# Shaping a minibinder against a bacterial VRR-NUC domain protein

The target was a bacterial VRR-NUC domain-containing protein, and the binder was a helical miniprotein of 86 residues. All structures and binding effects described here were computed, and none was measured.

Target sequence: MREREIEQKLVSEVKRRGGICPKWVSPGFDGMPDRLVFLPGRHFGMVEVKAPGEKPRALQASRHRLLKKLGFPTYILDGVEQIGGILDEIQST

Starting binder: MSLLTKLLNAVFKELKKLFGDEEEALKIFLEILKELASKDEEKMEKFYEKIKKKAKKKKPDDEVNDETLKIIKGIMKKLLAIMKQI

Backbone model:
Amino acid sequence: MREREIEQKLVSEVKRRGGICPKWVSPGFDGMPDRLVFLPGRHFGMVEVKAPGEKPRALQASRHRLLKKLGFPTYILDGVEQIGGILDEIQST
Amino acid sequence: MSLLTKLLNAVFKELKKLFGDEEEALKIFLEILKELASKDEEKMEKFYEKIKKKAKKKKPDDEVNDETLKIIKGIMKKLLAIMKQI
């Protein structure tokens, strides 16, 4: 399955749960997760979508560590089977 | 590019101008996103005042800071309005 297909399924499931999943490109701050997830109940998370088996680039991994250190939930999504669990976890925060 | 995304980029740019430190601007930007998820106008107003206080500690008298703060306030209000419609 292609990265774009996984991304489309993420957006659809977020919408089904009553949320929004905007794409945000960070001008001048590369490597940030490019999908923001807002879910009902005041929940927020950031998702990096990858093709199956693809790993984050070095800069992306560094950004994920920084974001987690700052207390912001970040996730790597590389399979549609992960979507439900990621969104459940965002909603439990 | 959606209006939401344009406003997110704009507020991040203004935060970078205001603080001059990219990591500090990022932290404040992400706190705005967290506050947006609450859809709570009072919390957003309180957080704007924290931004203003923090900026004034770094540069107590700066005409550029006052205009930049007004722009940030305006963008935060627009972002909240969009989030409430969704």
């Amino acid at each position: 399955m292609r990265e774009r297909e996984i991304e489309q399924k993420l957006v659809s499931e977020v919408k089904r749960r009553g949320g929004i999943c905007p794409k945000w490109v960070s001008p001048g701050f590369d490597g940030m997760p490019d999908r923001l997830v807002f879910l009902p109940g005041r929940h927020f998370g950031m998702v990096e979508v990858k093709a199956p088996g693809e790993k984050p680039r070095a800069l992306q991994a560094s950004r994920h560590r920084l974001l987690k250190k700052l207390g912001f939930p970040t996730y790597i999504l590389d399979g549609v089977e992960q979507i439900g669990g990621i969104l459940d976890e965002i909603q439990s925060t | 590019m959606s209006l939401l995304t344009k406003l997110l980029n704009a507020v991040f740019k203004e935060l970078k101008k205001l603080f001059g430190d990219e990591e500090e601007a990022l932290k404040i930007f992400l706190e705005i996103l967290k506050e947006l998820a609450s859809k709570d106008e009072e919390k957003m107003e309180k957080f704007y005042e924290k931004i203003k206080k923090k900026a004034k500690k770094k540069k107590p008298d700066d005409e550029v800071n006052d205009e930049t703060l007004k722009i940030i306030k305006g963008i935060m209000k627009k972002l909240l309005a969009i989030m409430k419609q969704i």

The target's site comprised a loop region including Trp24, Ser26, Gly28 and Phe29, a hydrophobic surface including Phe38, Phe44, Met46, Leu67 and Phe72, and the loop residues Ile20 and Arg42. The binder met it mainly through helices 1 and 2. Each mutant was compared with the template, the best design up to that point, and only an improvement replaced it.

## 1. N9I/I86F

Carrying N9I/I86F, the binder was predicted to be impaired in binding relative to the starting template. In helix 1, Asn9 had hydrogen-bonded to target Trp24, whereas isoleucine, lacking a polar side chain, rested on target Pro27. Binder residue 86 touched target Ile20 either way. The lost hydrogen bond was a plausible cause, although neither substitution was tested alone.

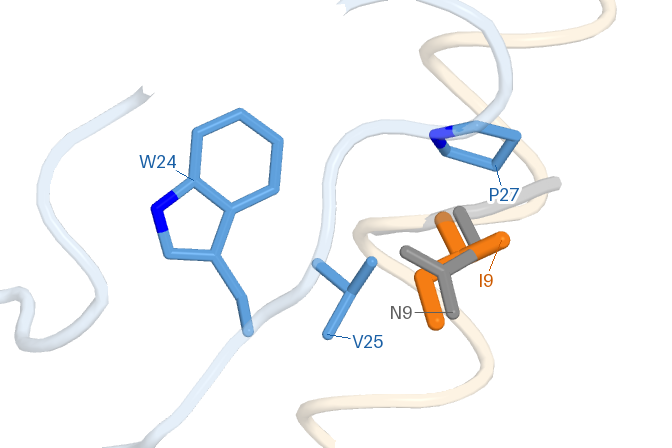
N9I beside target Trp24, Val25 and Pro27, with the old side chain in gray, the new in orange and target residues in blue. The close-ups each come from a single predicted structure, whose polar contacts are dashed; a bond that most other predictions lack is treated as absent in the text.

## 2. F12E/K34R

Next to the template, the F12E/K34R mutant was predicted to bind far better. Phe12 in helix 1 had simply leaned on target Phe29. Glu12 fitted against target Trp24 and Pro27 through Phe29, hydrogen-bonding to Ser26 and the backbone of Gly28 and Phe29. Binder Lys16 also engaged this loop, while Arg34 kept the lysine's contact with target Phe72. A carboxylate suits hydroxyl and backbone NH donors, which offered an explanation, but the gain belonged to the pair. Both substitutions entered the template.

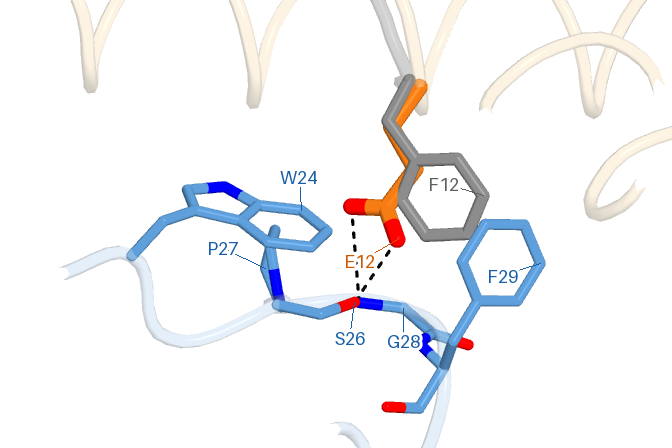
F12E with target Trp24, Ser26, Pro27, Gly28 and Phe29.

## 3. E23K/A25Y

The binder with E23K/A25Y was expected to bind less avidly than the template. In helix 2, Glu23 had lain against target Leu66 and Leu70, but lysine only grazed Leu66. Tyr25 settled on target Phe29, while binder Glu12 lost its packing and backbone hydrogen bond there. The tyrosine may have competed for that part of the loop.

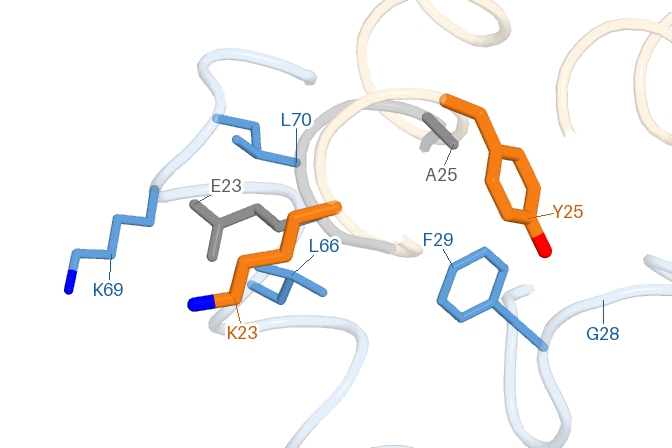
E23K/A25Y with target Phe29, Leu66 and Leu70.

## 4. L26E/R34E

Once L26E/R34E was made, the modelled interaction was severely undermined, and the binder could not be placed reliably. In the template, Leu26 had nestled among target Phe29, Met32, Arg63 and Leu67, and Arg34 had touched target Phe72. Burying a charge in the leucine's largely nonpolar surroundings was probably costly, though either helix 2 substitution could have contributed.

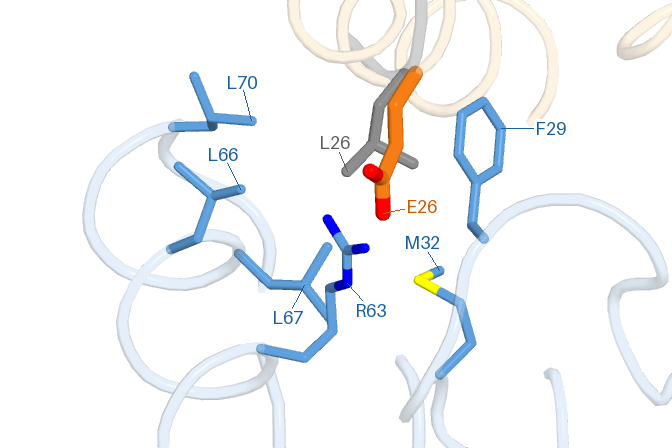
L26E laid onto the template's pose, among target Phe29, Met32, Arg63 and Leu67.

## 5. N9V/R34W

With N9V/R34W, the binder was greatly impaired in predicted binding relative to the template. Val9 stayed against target Pro27 but gave up the hydrogen bond to Trp24. Trp34 met target Phe44 and Pro73 instead of Phe72. The missing polar link, the relocated bulk or both may have been responsible.

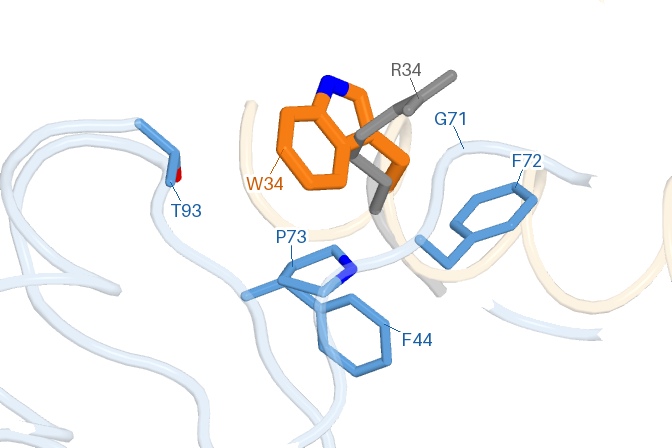
R34W with target Phe44, Phe72 and Pro73.

## 6. N9E/E31R

Compared with the template, the N9E/E31R mutant was computed to bind far worse. Glu9 also kept target Pro27 and lost the bond to Trp24, suggesting that polarity alone could not replace asparagine's amide. Arg31 in helix 2 reached target Phe72, which glutamate had only brushed, but binder Leu8, Leu26 and Ser38 lost contact with target Trp24, Arg63 and Arg42, respectively.

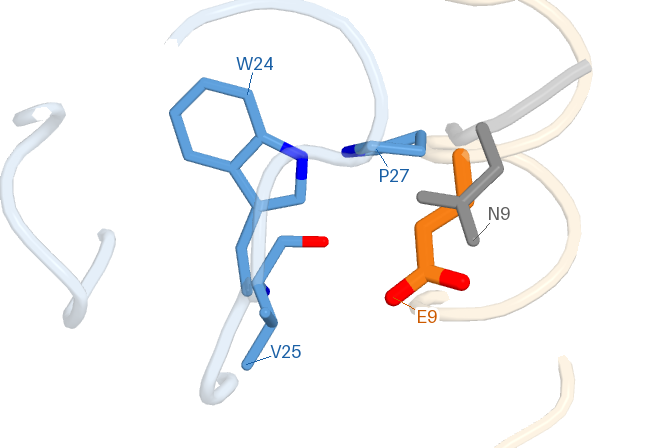
N9E beside target Trp24, Val25 and Pro27.

## 7. E12F/L30Y

The E12F/L30Y binder was expected to bind far less avidly than the template. Restoring Phe12 removed glutamate's hydrogen bonds to the target loop, and binder Lys16 disengaged too. In helix 2, Tyr30 added target Phe44 and Leu67 to leucine's partners, Met46 and Phe72. This wider contact did not compensate, and may itself have put a hydroxyl in an unfavorably oily place.

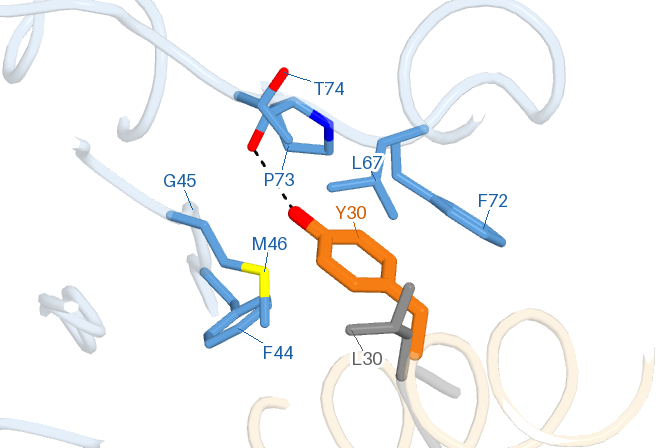
L30Y among target Phe44, Met46, Leu67 and Phe72.

## 8. A37Q/K43W

After A37Q/K43W was introduced, the predicted interaction was weakened. Gln37 in helix 2 kept alanine's contact with target Arg42, reached Phe38 and hydrogen-bonded to the backbone of His43. In helix 3, Trp43 removed a positive charge near target Arg42 but found no lasting partner. These seemingly helpful changes did not explain the decline.

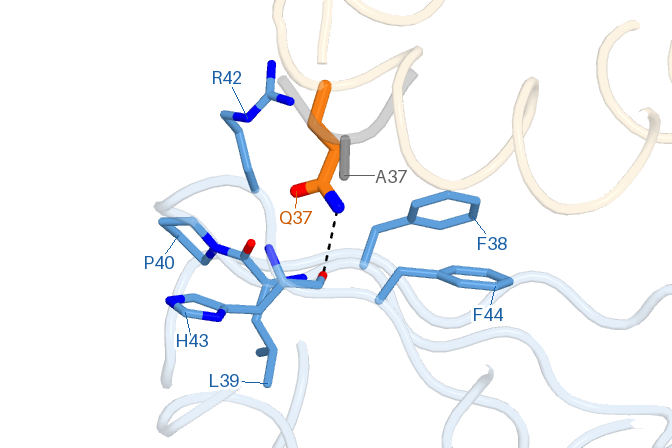
A37Q with target Phe38, Arg42 and His43.

## 9. E12P/L33F

Carrying E12P/L33F, the binder was predicted to be severely impaired relative to the template, and no dependable binding arrangement emerged. Proline could not supply Glu12's hydrogen bonds to the target loop and may have distorted helix 1. Phenylalanine may also have crowded the place where Leu33 of helix 2 had met target Leu36, Phe38 and Phe44.

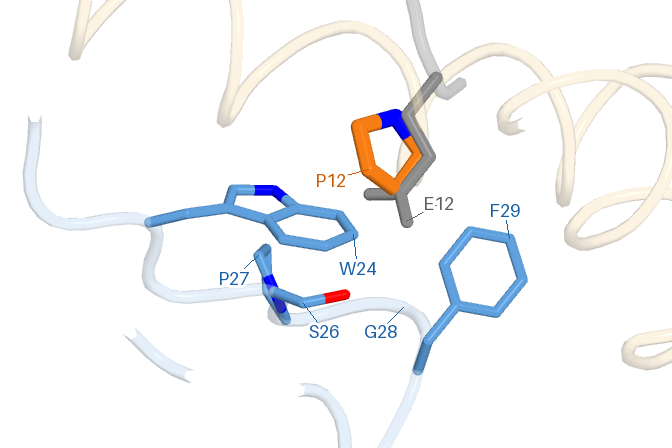
E12P with target Trp24, Ser26, Gly28 and Phe29.

## 10. T5S/L33M

Next to the template, the T5S/L33M mutant was predicted to bind better. Ser5 in helix 1, like threonine, only skimmed target Lys23 and Trp24. Met33 retained target Phe38 and Phe44 but left Leu36, while binder Leu30 gained target Phe44 and binder Arg34 reached target Arg42 despite their like charges. Flexible methionine perhaps let helix 2 settle more comfortably, though its effect was not isolated. Both substitutions were carried forward.

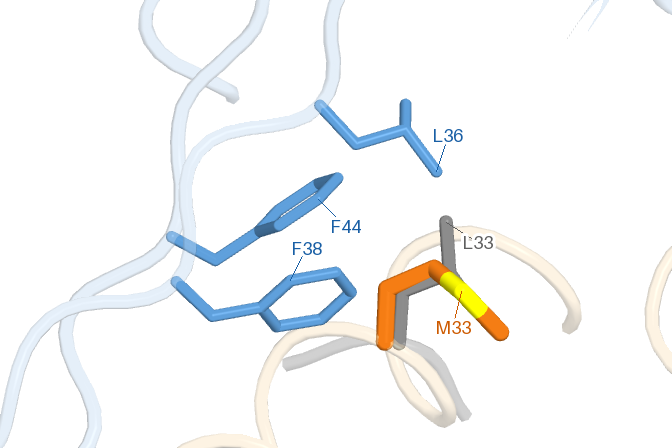
L33M against target Leu36, Phe38 and Phe44.

## 11. K16I/E23A

The binder with K16I/E23A was expected to hold the target less avidly than the template. Ile16 in helix 1 still touched target Phe29 but could not reproduce lysine's hydrogen bond to the Gly28 backbone. The short Ala23 lost glutamate's contact with target Leu66. Either loss could have mattered.

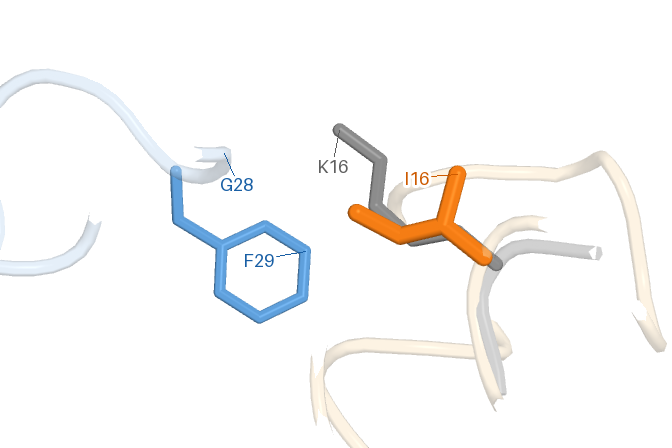
K16I beside target Gly28 and Phe29.

## 12. F29Y/L30W

Once F29Y/L30W was made, the computed interaction was badly undermined, leaving the binder's position uncertain. The binder's own Phe29, in helix 2, had rested on target Trp24 and Phe29, and its Leu30 on target Phe44, Met46, Leu67 and Phe72. An added hydroxyl and a bulky indole probably exceeded what this hydrophobic surface could accommodate.

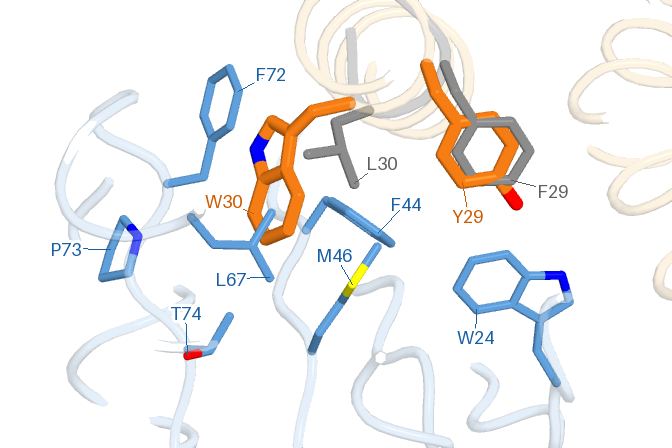
F29Y/L30W with target Trp24, Phe44, Met46, Leu67 and Phe72.

## 13. M33A/M83F

Bearing M33A/M83F, the binder was impaired in predicted binding relative to the template. Ala33 still met target Phe38 and Phe44, and Phe83 in helix 4 still met target Ile20 and Phe38. Elsewhere, target Trp24 lost its contacts with binder Leu8 and Asn9 and gained a hydrogen bond to binder Glu12. Redistributing side-chain volume may have shifted the seating of helix 1.

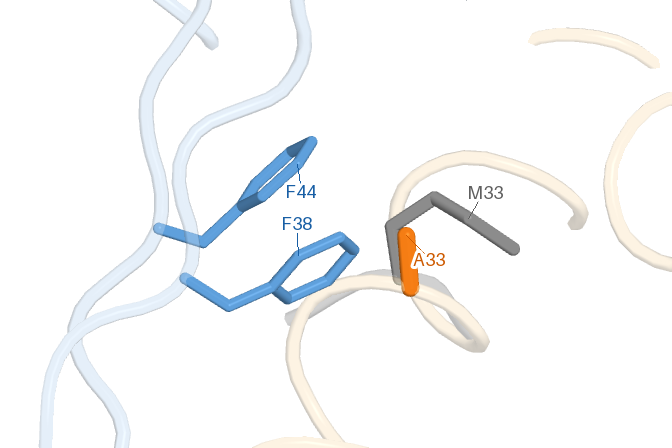
M33A against target Phe38 and Phe44.

## 14. L30I/R34S

Set beside the template, the L30I/R34S mutant was predicted to bind far worse. Ile30 kept target Met46, Leu67 and Phe72 but lost Phe44. Ser34 gave up target Arg42 and Phe72 and scarcely reached Phe44, and a salt bridge from binder Glu35 to target Arg42 disappeared. Altered branching and shorter reach together seemed to loosen helix 2.

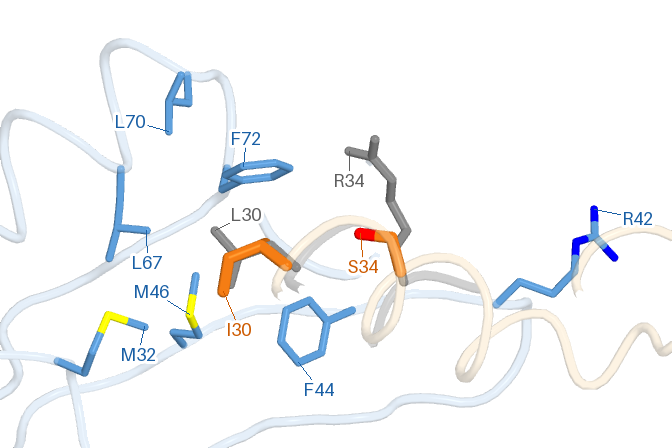
L30I/R34S with target Arg42, Phe44, Met46 and Phe72.

## 15. I86Q

The binder with I86Q was expected to bind more avidly than the template. This C-terminal residue lay against target Ile20 both before and after, so the contacts did not explain the gain. A polar amide may simply have suited a chain end open to water. Gln86 joined the template.

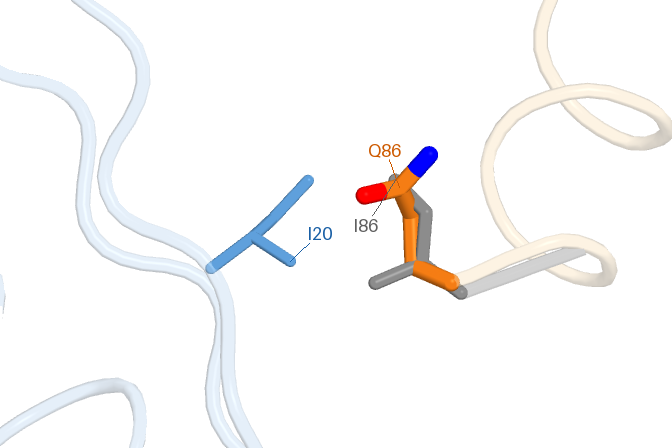
I86Q beside target Ile20.

## 16. L30F

With L30F in place, the modelled interaction was greatly weakened. Phe30 kept all of leucine's partners and added target Trp24 and Met32. However, binder Glu12 traded packing against target Trp24 and Gly28 for Ser26, and binder Leu26 lost target Arg63. The ring appeared to disturb the surrounding fit, a reminder that touching more residues need not mean fitting better.

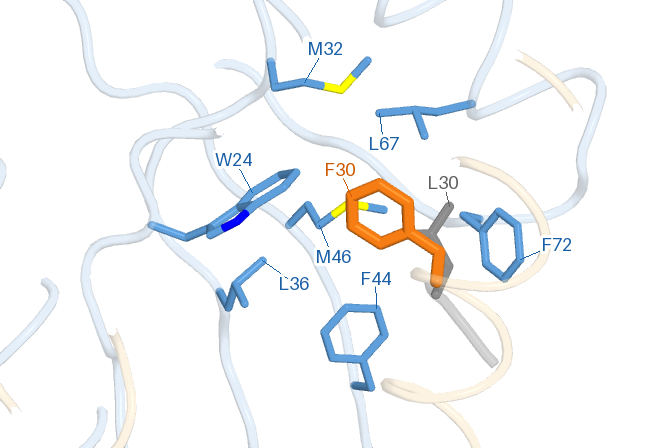
L30F among target Trp24, Met32, Phe44, Met46, Leu67 and Phe72.

## 17. K39R/K43R

Carrying K39R/K43R, the binder was essentially unchanged in predicted binding, and the template was retained. In a binder loop, Arg39 brushed target Gly18 and Ile20, where lysine had made no stable contact. Arg43 pressed more closely on target Arg42, so charge repulsion may have offset the added packing.

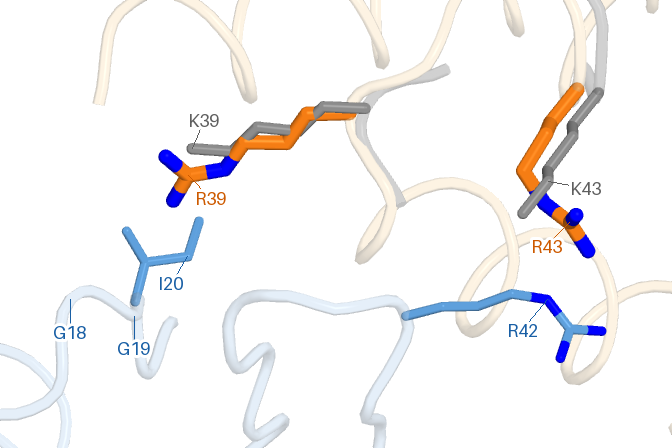
K39R/K43R with target Gly18, Ile20 and Arg42.

## 18. K16I

Next to the template, the K16I mutant was computed to bind worse. Isoleucine again preserved the contact with target Phe29 and lost the hydrogen bond to the Gly28 backbone. Because the substitution stood alone, it supported the inference that lysine's amino group was a useful donor to that carbonyl.

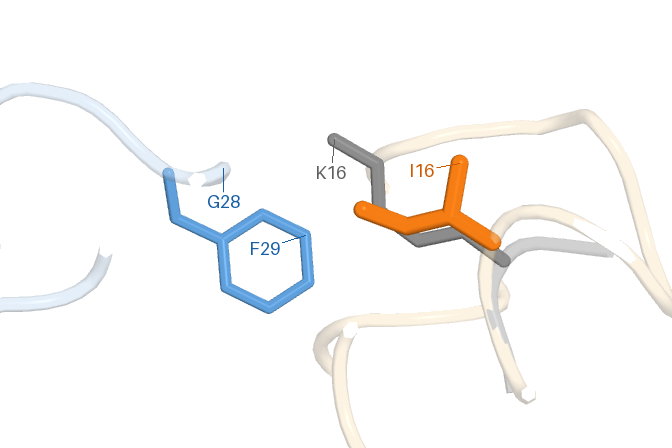
K16I with target Gly28 and Phe29.

## What the predictions favored

The best design was mutant 15, which carried T5S/F12E/L33M/K34R/I86Q and was predicted to bind far better than the starting binder.

Final binder: MSLLSKLLNAVEKELKKLFGDEEEALKIFLEIMRELASKDEEKMEKFYEKIKKKAKKKKPDDEVNDETLKIIKGIMKKLLAIMKQQ

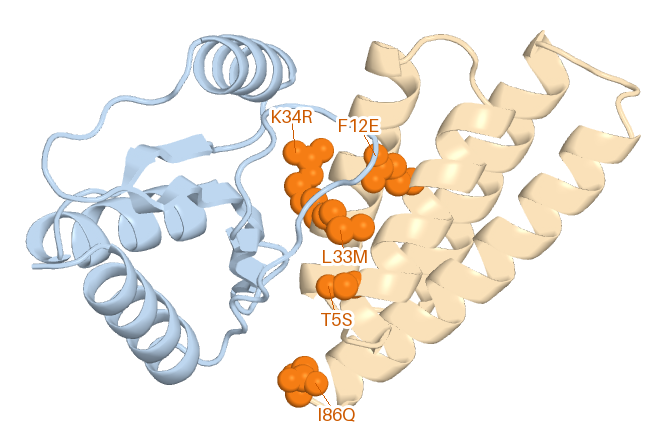
The final complex, with the target in pale blue, the binder in pale orange and side chains that differ from the start as orange spheres.

Along binder helix 1, the predictions favored specific hydrogen-bonding partners for the target loop: Asn9 for target Trp24, Glu12 for target Ser26 and the nearby backbone, and Lys16 for target Gly28. Every mutant that replaced one of these fared worse, although only Lys16 was tested alone.

Along binder helix 2, they favored medium-sized, nonaromatic hydrophobic side chains, with Leu26, Leu30 and Met33 covering the target's nonpolar surface. The long Arg34 spanned target Arg42 and Phe72, and at the binder's C-terminus glutamine was preferred to isoleucine.

The clearest changes to avoid in the binder were an aromatic ring at position 30 and the loss of hydrogen bonds to the target loop. Paired substitutions also argued, less directly, against a charge at 26, replacing Glu23 or Arg34, and alanine or phenylalanine at 33.